The starting design is an 86-residue minibinder with three helices, and it has no reliably predicted way of sitting on its target, an HTH marR-type domain-containing protein. Every structure and binding effect described here is computed, and nothing has been measured.

Target: MPTPEAAAIAAELRTAMSKLTRRVKHEDRIPLGQVAVLGALDRDGAMTTSELAADQRVRPQSMARAVGLLMEQNLVTRRAHPTDGRKSLVELSDAGRAALDAERGRRVGWLAQAIEDELTDRERTLLAESAALLERLATR

Starting binder: DEDEDEISIDARIENAVREVLDSAPEASGAVLVLLVLIEFLGLVGNYAEEISGDEEAELSDEAEEELFRRFMRAYRRLLRRRRRRR

The two are predicted to dock like this:
Amino acid sequence: MPTPEAAAIAAELRTAMSKLTRRVKHEDRIPLGQVAVLGALDRDGAMTTSELAADQRVRPQSMARAVGLLMEQNLVTRRAHPTDGRKSLVELSDAGRAALDAERGRRVGWLAQAIEDELTDRERTLLAESAALLERLATR
Amino acid sequence: DEDEDEISIDARIENAVREVLDSAPEASGAVLVLLVLIEFLGLVGNYAEEISGDEEAELSDEAEEELFRRFMRAYRRLLRRRRRRR
């Protein structure tokens, strides 16, 4: 059975992390499923809708709908497949790349900026050491 | 009613992990660990809400531990892949 002190630390940590999680999630502007598609295109380059569906482990019709929504937002474009003119490749547009970069920057940038703005050098060191402890607990 | 597109819990885990890794390619270890934990807790909360319909729903300790194991397995796997590509 854990000591009262250990139980109190666990409860306080859970509460603090839940509050931080909610604050960081306020920065989201693009649905995670759409970000995942844009990320796949950024990582792997132009892909067919079938390749995207396999990559994301969703049904092809679901991916076709997601690609259609991204095209309506001008975040992706299509071009002819180089070896089969009947197929098309989906690729990031310039706006899609900018939107992806901005989304990534909002979440990481908020956390990193908050650490820089609110914490002293000593406190940043304590946070880094605490993060290492959290990793040890997470892997036990 | 019209079927909504669904993403399985495993795909949601993988999407969350990929985004953490792609968002912070040069992040310090502390920032990366915090982002991983934040993303996991957000996923747990969203999943609990979806299966129960209650915004304040919580998963059992056992269900949360299972999601955590799957999350960390995906994280370690995708981190290794990313390092080999870079």

Each round makes substitutions in the parent sequence, the best binder so far, and only an improvement replaces it.

Problem: What does R85P do at the end of helix 3?

Solution: Predicted affinity stays about level. The proline finds no lasting contact with the target.

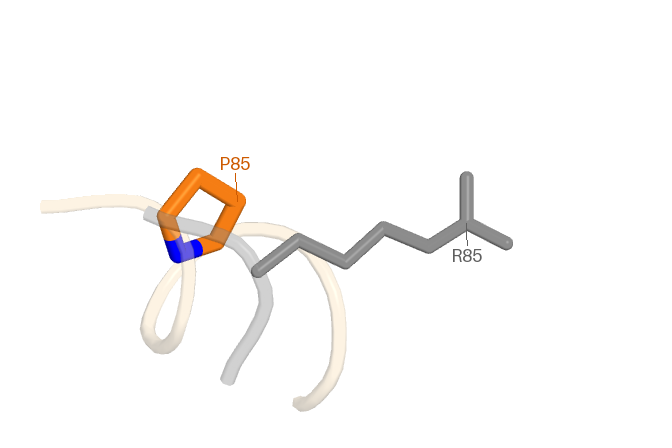
R85P, with the old binder laid onto the new pose; old side chains are gray, new ones orange and target residues blue, though none is close enough to draw here. The close-ups each come from a single predicted structure, whose polar contacts are dashed; the description keeps to bonds found in a majority of the models.

Problem: How does G42H fare in helix 2?

Solution: The modelled interaction is essentially unchanged. With histidine in place of glycine, the binder's placement remains uncertain.

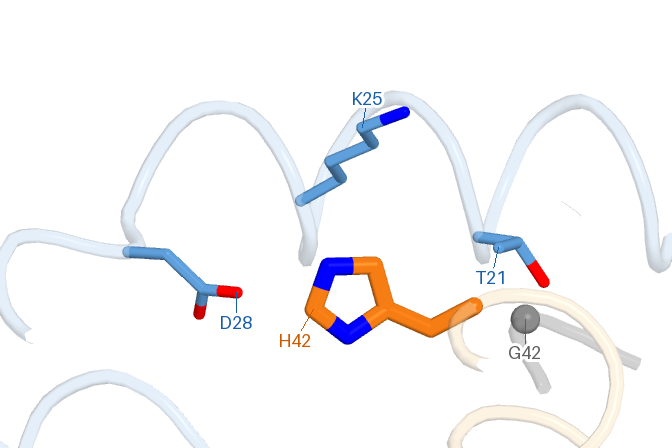
G42H with target T21, K25 and D28.

Problem: What about D5N+E39P, in helices 1 and 2?

Solution: Predicted affinity falls. There are no dependable contacts to interpret. Proline may disrupt helix 2, but its effect cannot be separated from that of D5N.

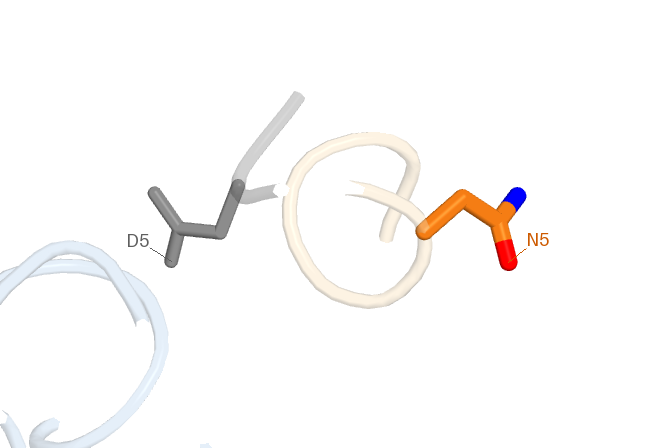
D5N, with the old binder laid onto the new pose and no target residue near enough to draw.

Problem: What follows from E14Q+F68Y+R85K, in helices 1 and 3?

Solution: The trio is expected to make little difference. These fairly conservative swaps leave the binder without a settled pose, and the starting design remains the parent sequence.

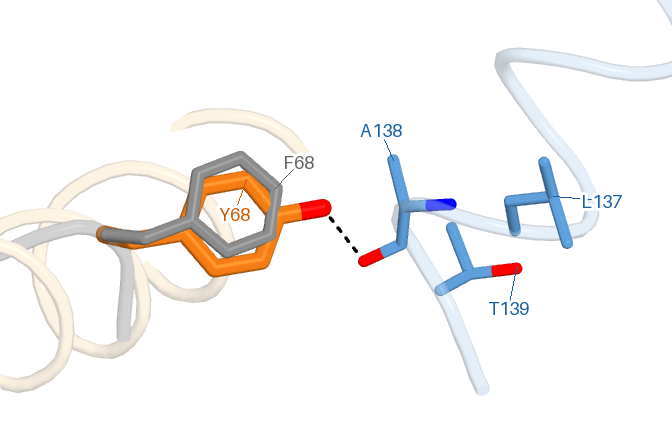
F68Y with target L137, A138 and T139.

Problem: What happens when G42D puts an acid in helix 2?

Solution: Predicted affinity rises, and G42D is carried forward. The binder now has a defined pose, with D42 lying against target K25 and forming a salt bridge to it. Histidine brought no gain here, which suggests that the negative charge matters.

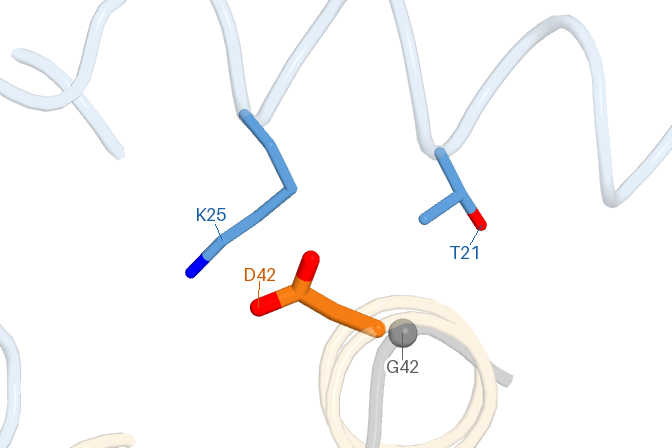
G42D with target T21 and K25.

Problem: How does E14R+G29R+G45M play out across helices 1 and 2?

Solution: The modelled interaction gets stronger, and all three join the parent sequence. Where the glycines offered little, R29 forms a salt bridge with target E135 and M45 rests on target T21. Position 14 trades its salt bridge with target R57 for a hydrogen bond to the backbone of target D55, leaving two positive charges close together. Binder D5 and L34 lose contact with target R65 and L111, respectively. The gains apparently outweigh these costs, though no single substitution can take the credit.

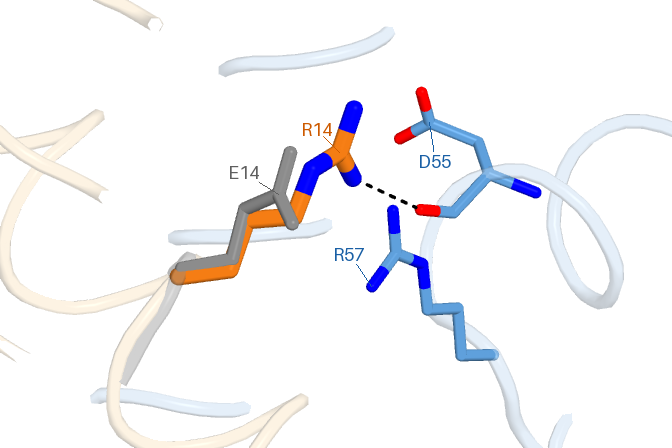
E14R with target D55 and R57.

Problem: What is the effect of A30I+V33N in helix 2?

Solution: The pair is expected to hurt. I30 nestles against target L127 and A128, but N33 meets target A131 instead of E135, and binder R29 stops packing against E135 too. Asparagine, polar and a poor helix former, may be ill suited here.

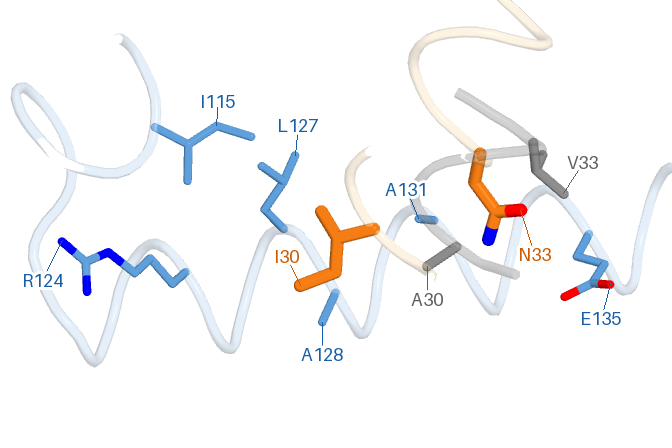
A30I+V33N with target residues including L127, A128, A131 and E135.

Problem: What do two tyrosines, D22Y+V33Y, do in helices 1 and 2?

Solution: They are predicted to destabilize the complex. Y33 adds packing and a backbone hydrogen bond with target L134. However, D22 had salt bridges to target R43 and R104, while Y22 merely leans on R43. Losing that charge pairing is a plausible cause.

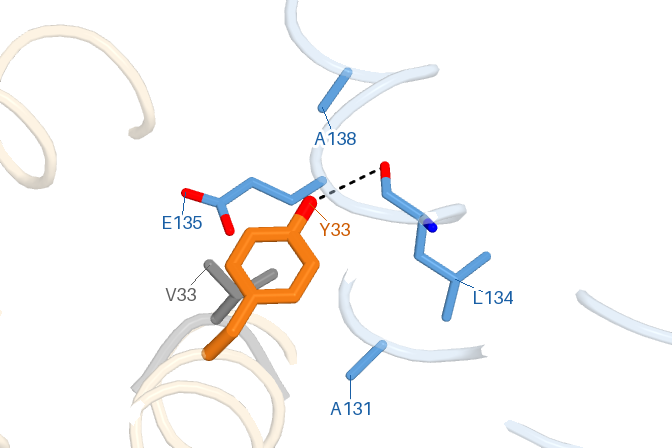
V33Y with target A131, L134, E135 and A138.

Problem: Does swapping isomers with I38L matter in helix 2?

Solution: Predicted affinity falls. Leucine keeps target L20 and T21 and reaches M17, but lets go of V24 and K25. Target K25 also loses its salt bridge with binder E39 and its packing with binder D42. Isoleucine's branching seems to fit this spot better.

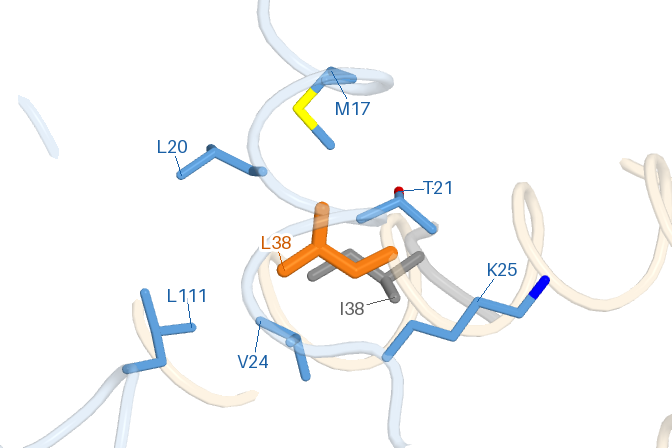
I38L with target residues including M17, L20, T21, V24 and K25.

Problem: What comes of two phenylalanines in helix 2, V33F+L41F?

Solution: Together they are predicted to stabilize the complex, and both are kept. F33 extends from target E135 to L134 and A138, while F41 adds target R14 to M17 and T21. The larger rings probably cover these helical surfaces more fully. Binder D5 and Y75 also gain hydrogen bonds, to target S62 and E135 respectively.

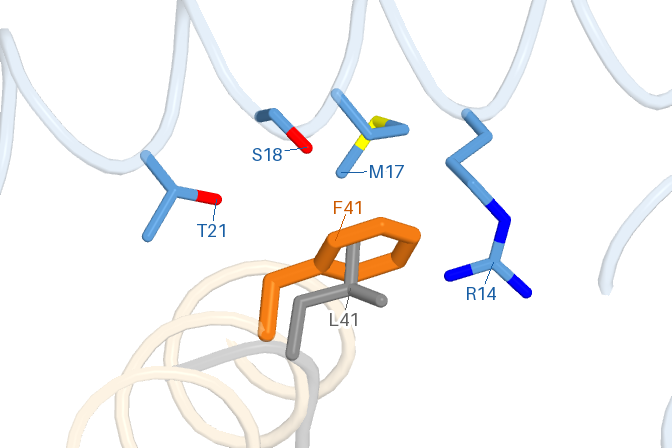
L41F with target R14, M17, S18 and T21.

Problem: How does R12K+F33Y+R76Q, one substitution per helix, compare?

Solution: The modelled interaction gets weaker. Positions 12 and 76 only graze the target before and after. Both Y33 and binder M72 lose touch with target A138, so the added hydroxyl may disturb a nonpolar patch, although F33Y is not tested alone.

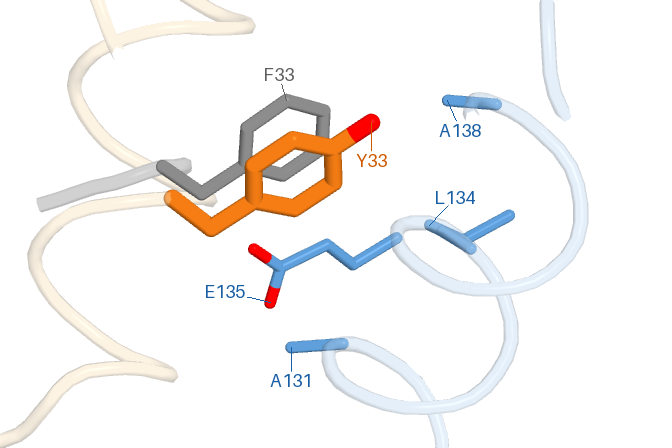
F33Y with target A131, L134, E135 and A138.

Problem: What does trimming a helix 1 side chain with I7A do?

Solution: Predicted affinity hardly moves, so the parent sequence stands. Isoleucine sat against target V58, in a loop, and alanine just brushes it. That contact appears to be worth little.

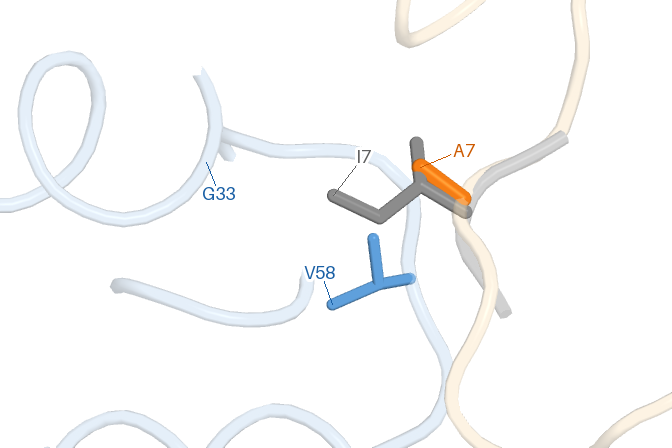
I7A with target G33 and V58.

Problem: Where does E19M+I38P, in helices 1 and 2, lead?

Solution: The result is a weaker modelled interaction. M19 adds packing with target R107 and V108 but gives up the salt bridge to target R104. P38 holds on to target L20 while losing T21, V24 and K25. Proline may also distort helix 2, though either substitution could be responsible.

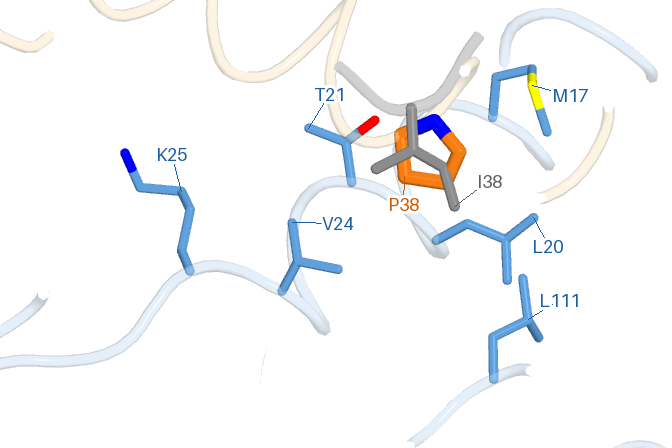
I38P with target residues including L20, T21, V24 and K25.

Problem: What about I7A+V31F, again in helices 1 and 2?

Solution: This combination is expected to help, and both substitutions are adopted. V31 had no consistent partner, whereas F31 lies on a hydrophobic patch of target V108, L111, A112 and I115. A7 makes no lasting contact and was neutral alone, so the gain most likely comes from burying the new ring.

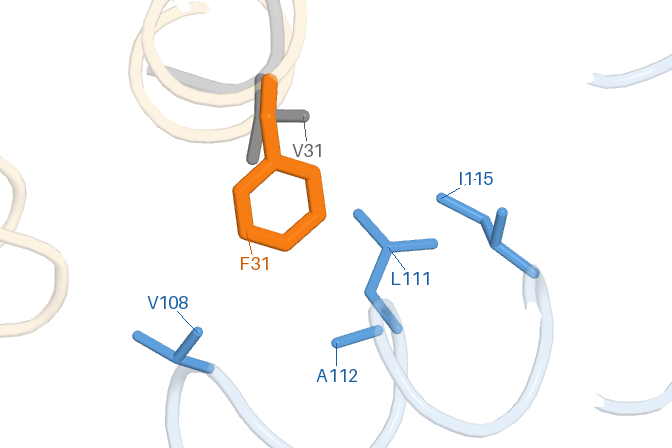
V31F with target V108, L111, A112 and I115.

Problem: How does the binder respond to A7Y+F41Q?

Solution: Predicted affinity falls. In helix 1, Y7 restores contact with target V58. In helix 2, Q41 retains target T21 but leaves R14 and M17, and binder M45 slips off target T21. Since position 7 mattered little before, exchanging the ring at 41 for a polar amide is the likelier cause.

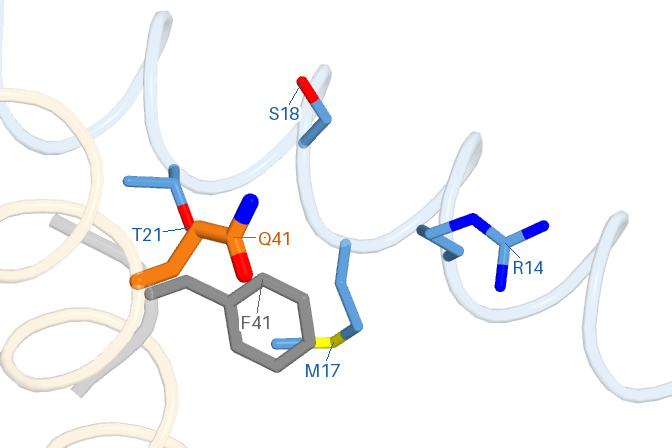
F41Q with target R14, M17, S18 and T21.

Problem: What does A24H+L35D do, in a loop and helix 2?

Solution: The pair is predicted to destabilize the complex severely. A24 and L35 both rested on target V108. Now the binder shifts, with H24 skimming target R124 and D35 lying against target R104. Binder R14, N15 and I38 lose contacts with target D55, L32 and K25, respectively. The nonpolar surface around V108 probably accommodates the charge or the bulkier histidine poorly.

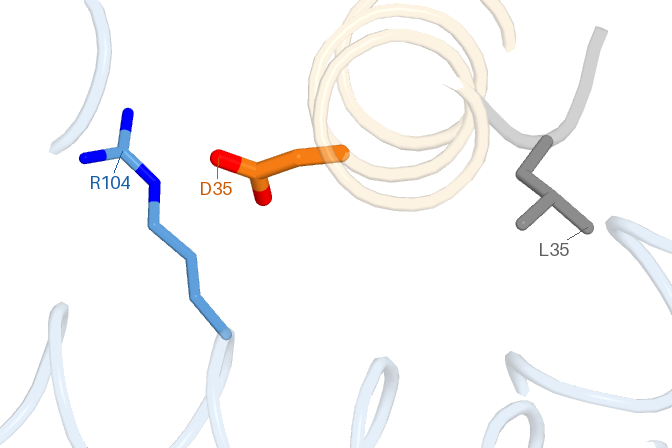
L35D with target R104, the old binder laid onto the new pose.

The best design overall carries I7A+E14R+G29R+V31F+V33F+L41F+G42D+G45M. Its predicted affinity is far above that of the start, and its interface is modelled with confidence.

Final binder: DEDEDEASIDARIRNAVREVLDSAPEASRAFLFLLVLIEFFDLVMNYAEEISGDEEAELSDEAEEELFRRFMRAYRRLLRRRRRRR

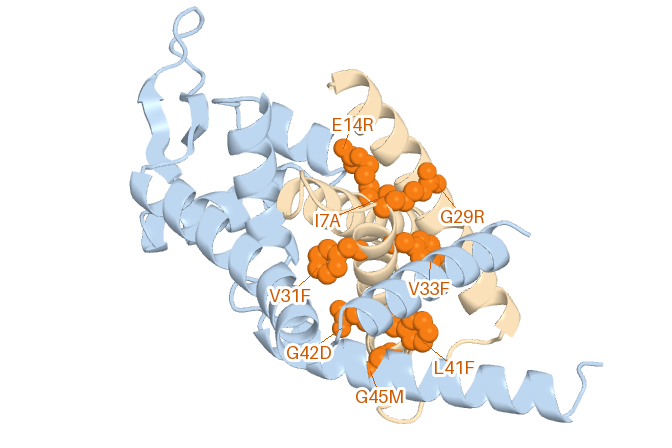
The final complex, with the target pale blue, the binder pale orange and side chains that differ from the start as orange spheres.

The predictions favor a binder whose helix 2 supplies a broad hydrophobic surface. Phenylalanine suits position 31, against target V108, L111, A112 and I115. It is also favored at 33, against target L134, E135 and A138, and at 41, against target R14, M17 and T21, though those two arrive together. Position 38 prefers isoleucine to leucine for reaching target V24 and K25, and methionine at 45 extends the packing along the same target helix.

Around that core, the models favor complementary charges: acids at 39 and 42 beside target K25, at 19 facing target R104 and at 22 between target R43 and R104, with arginine at 29 for target E135. Position 7 appears to contribute little. The changes to avoid, all judged from combined substitutions, are proline within helix 2, polar groups at 33 or 41, loss of the acids at 19 or 22 and, above all, polar or charged side chains at 24 and 35, where the binder covers target V108.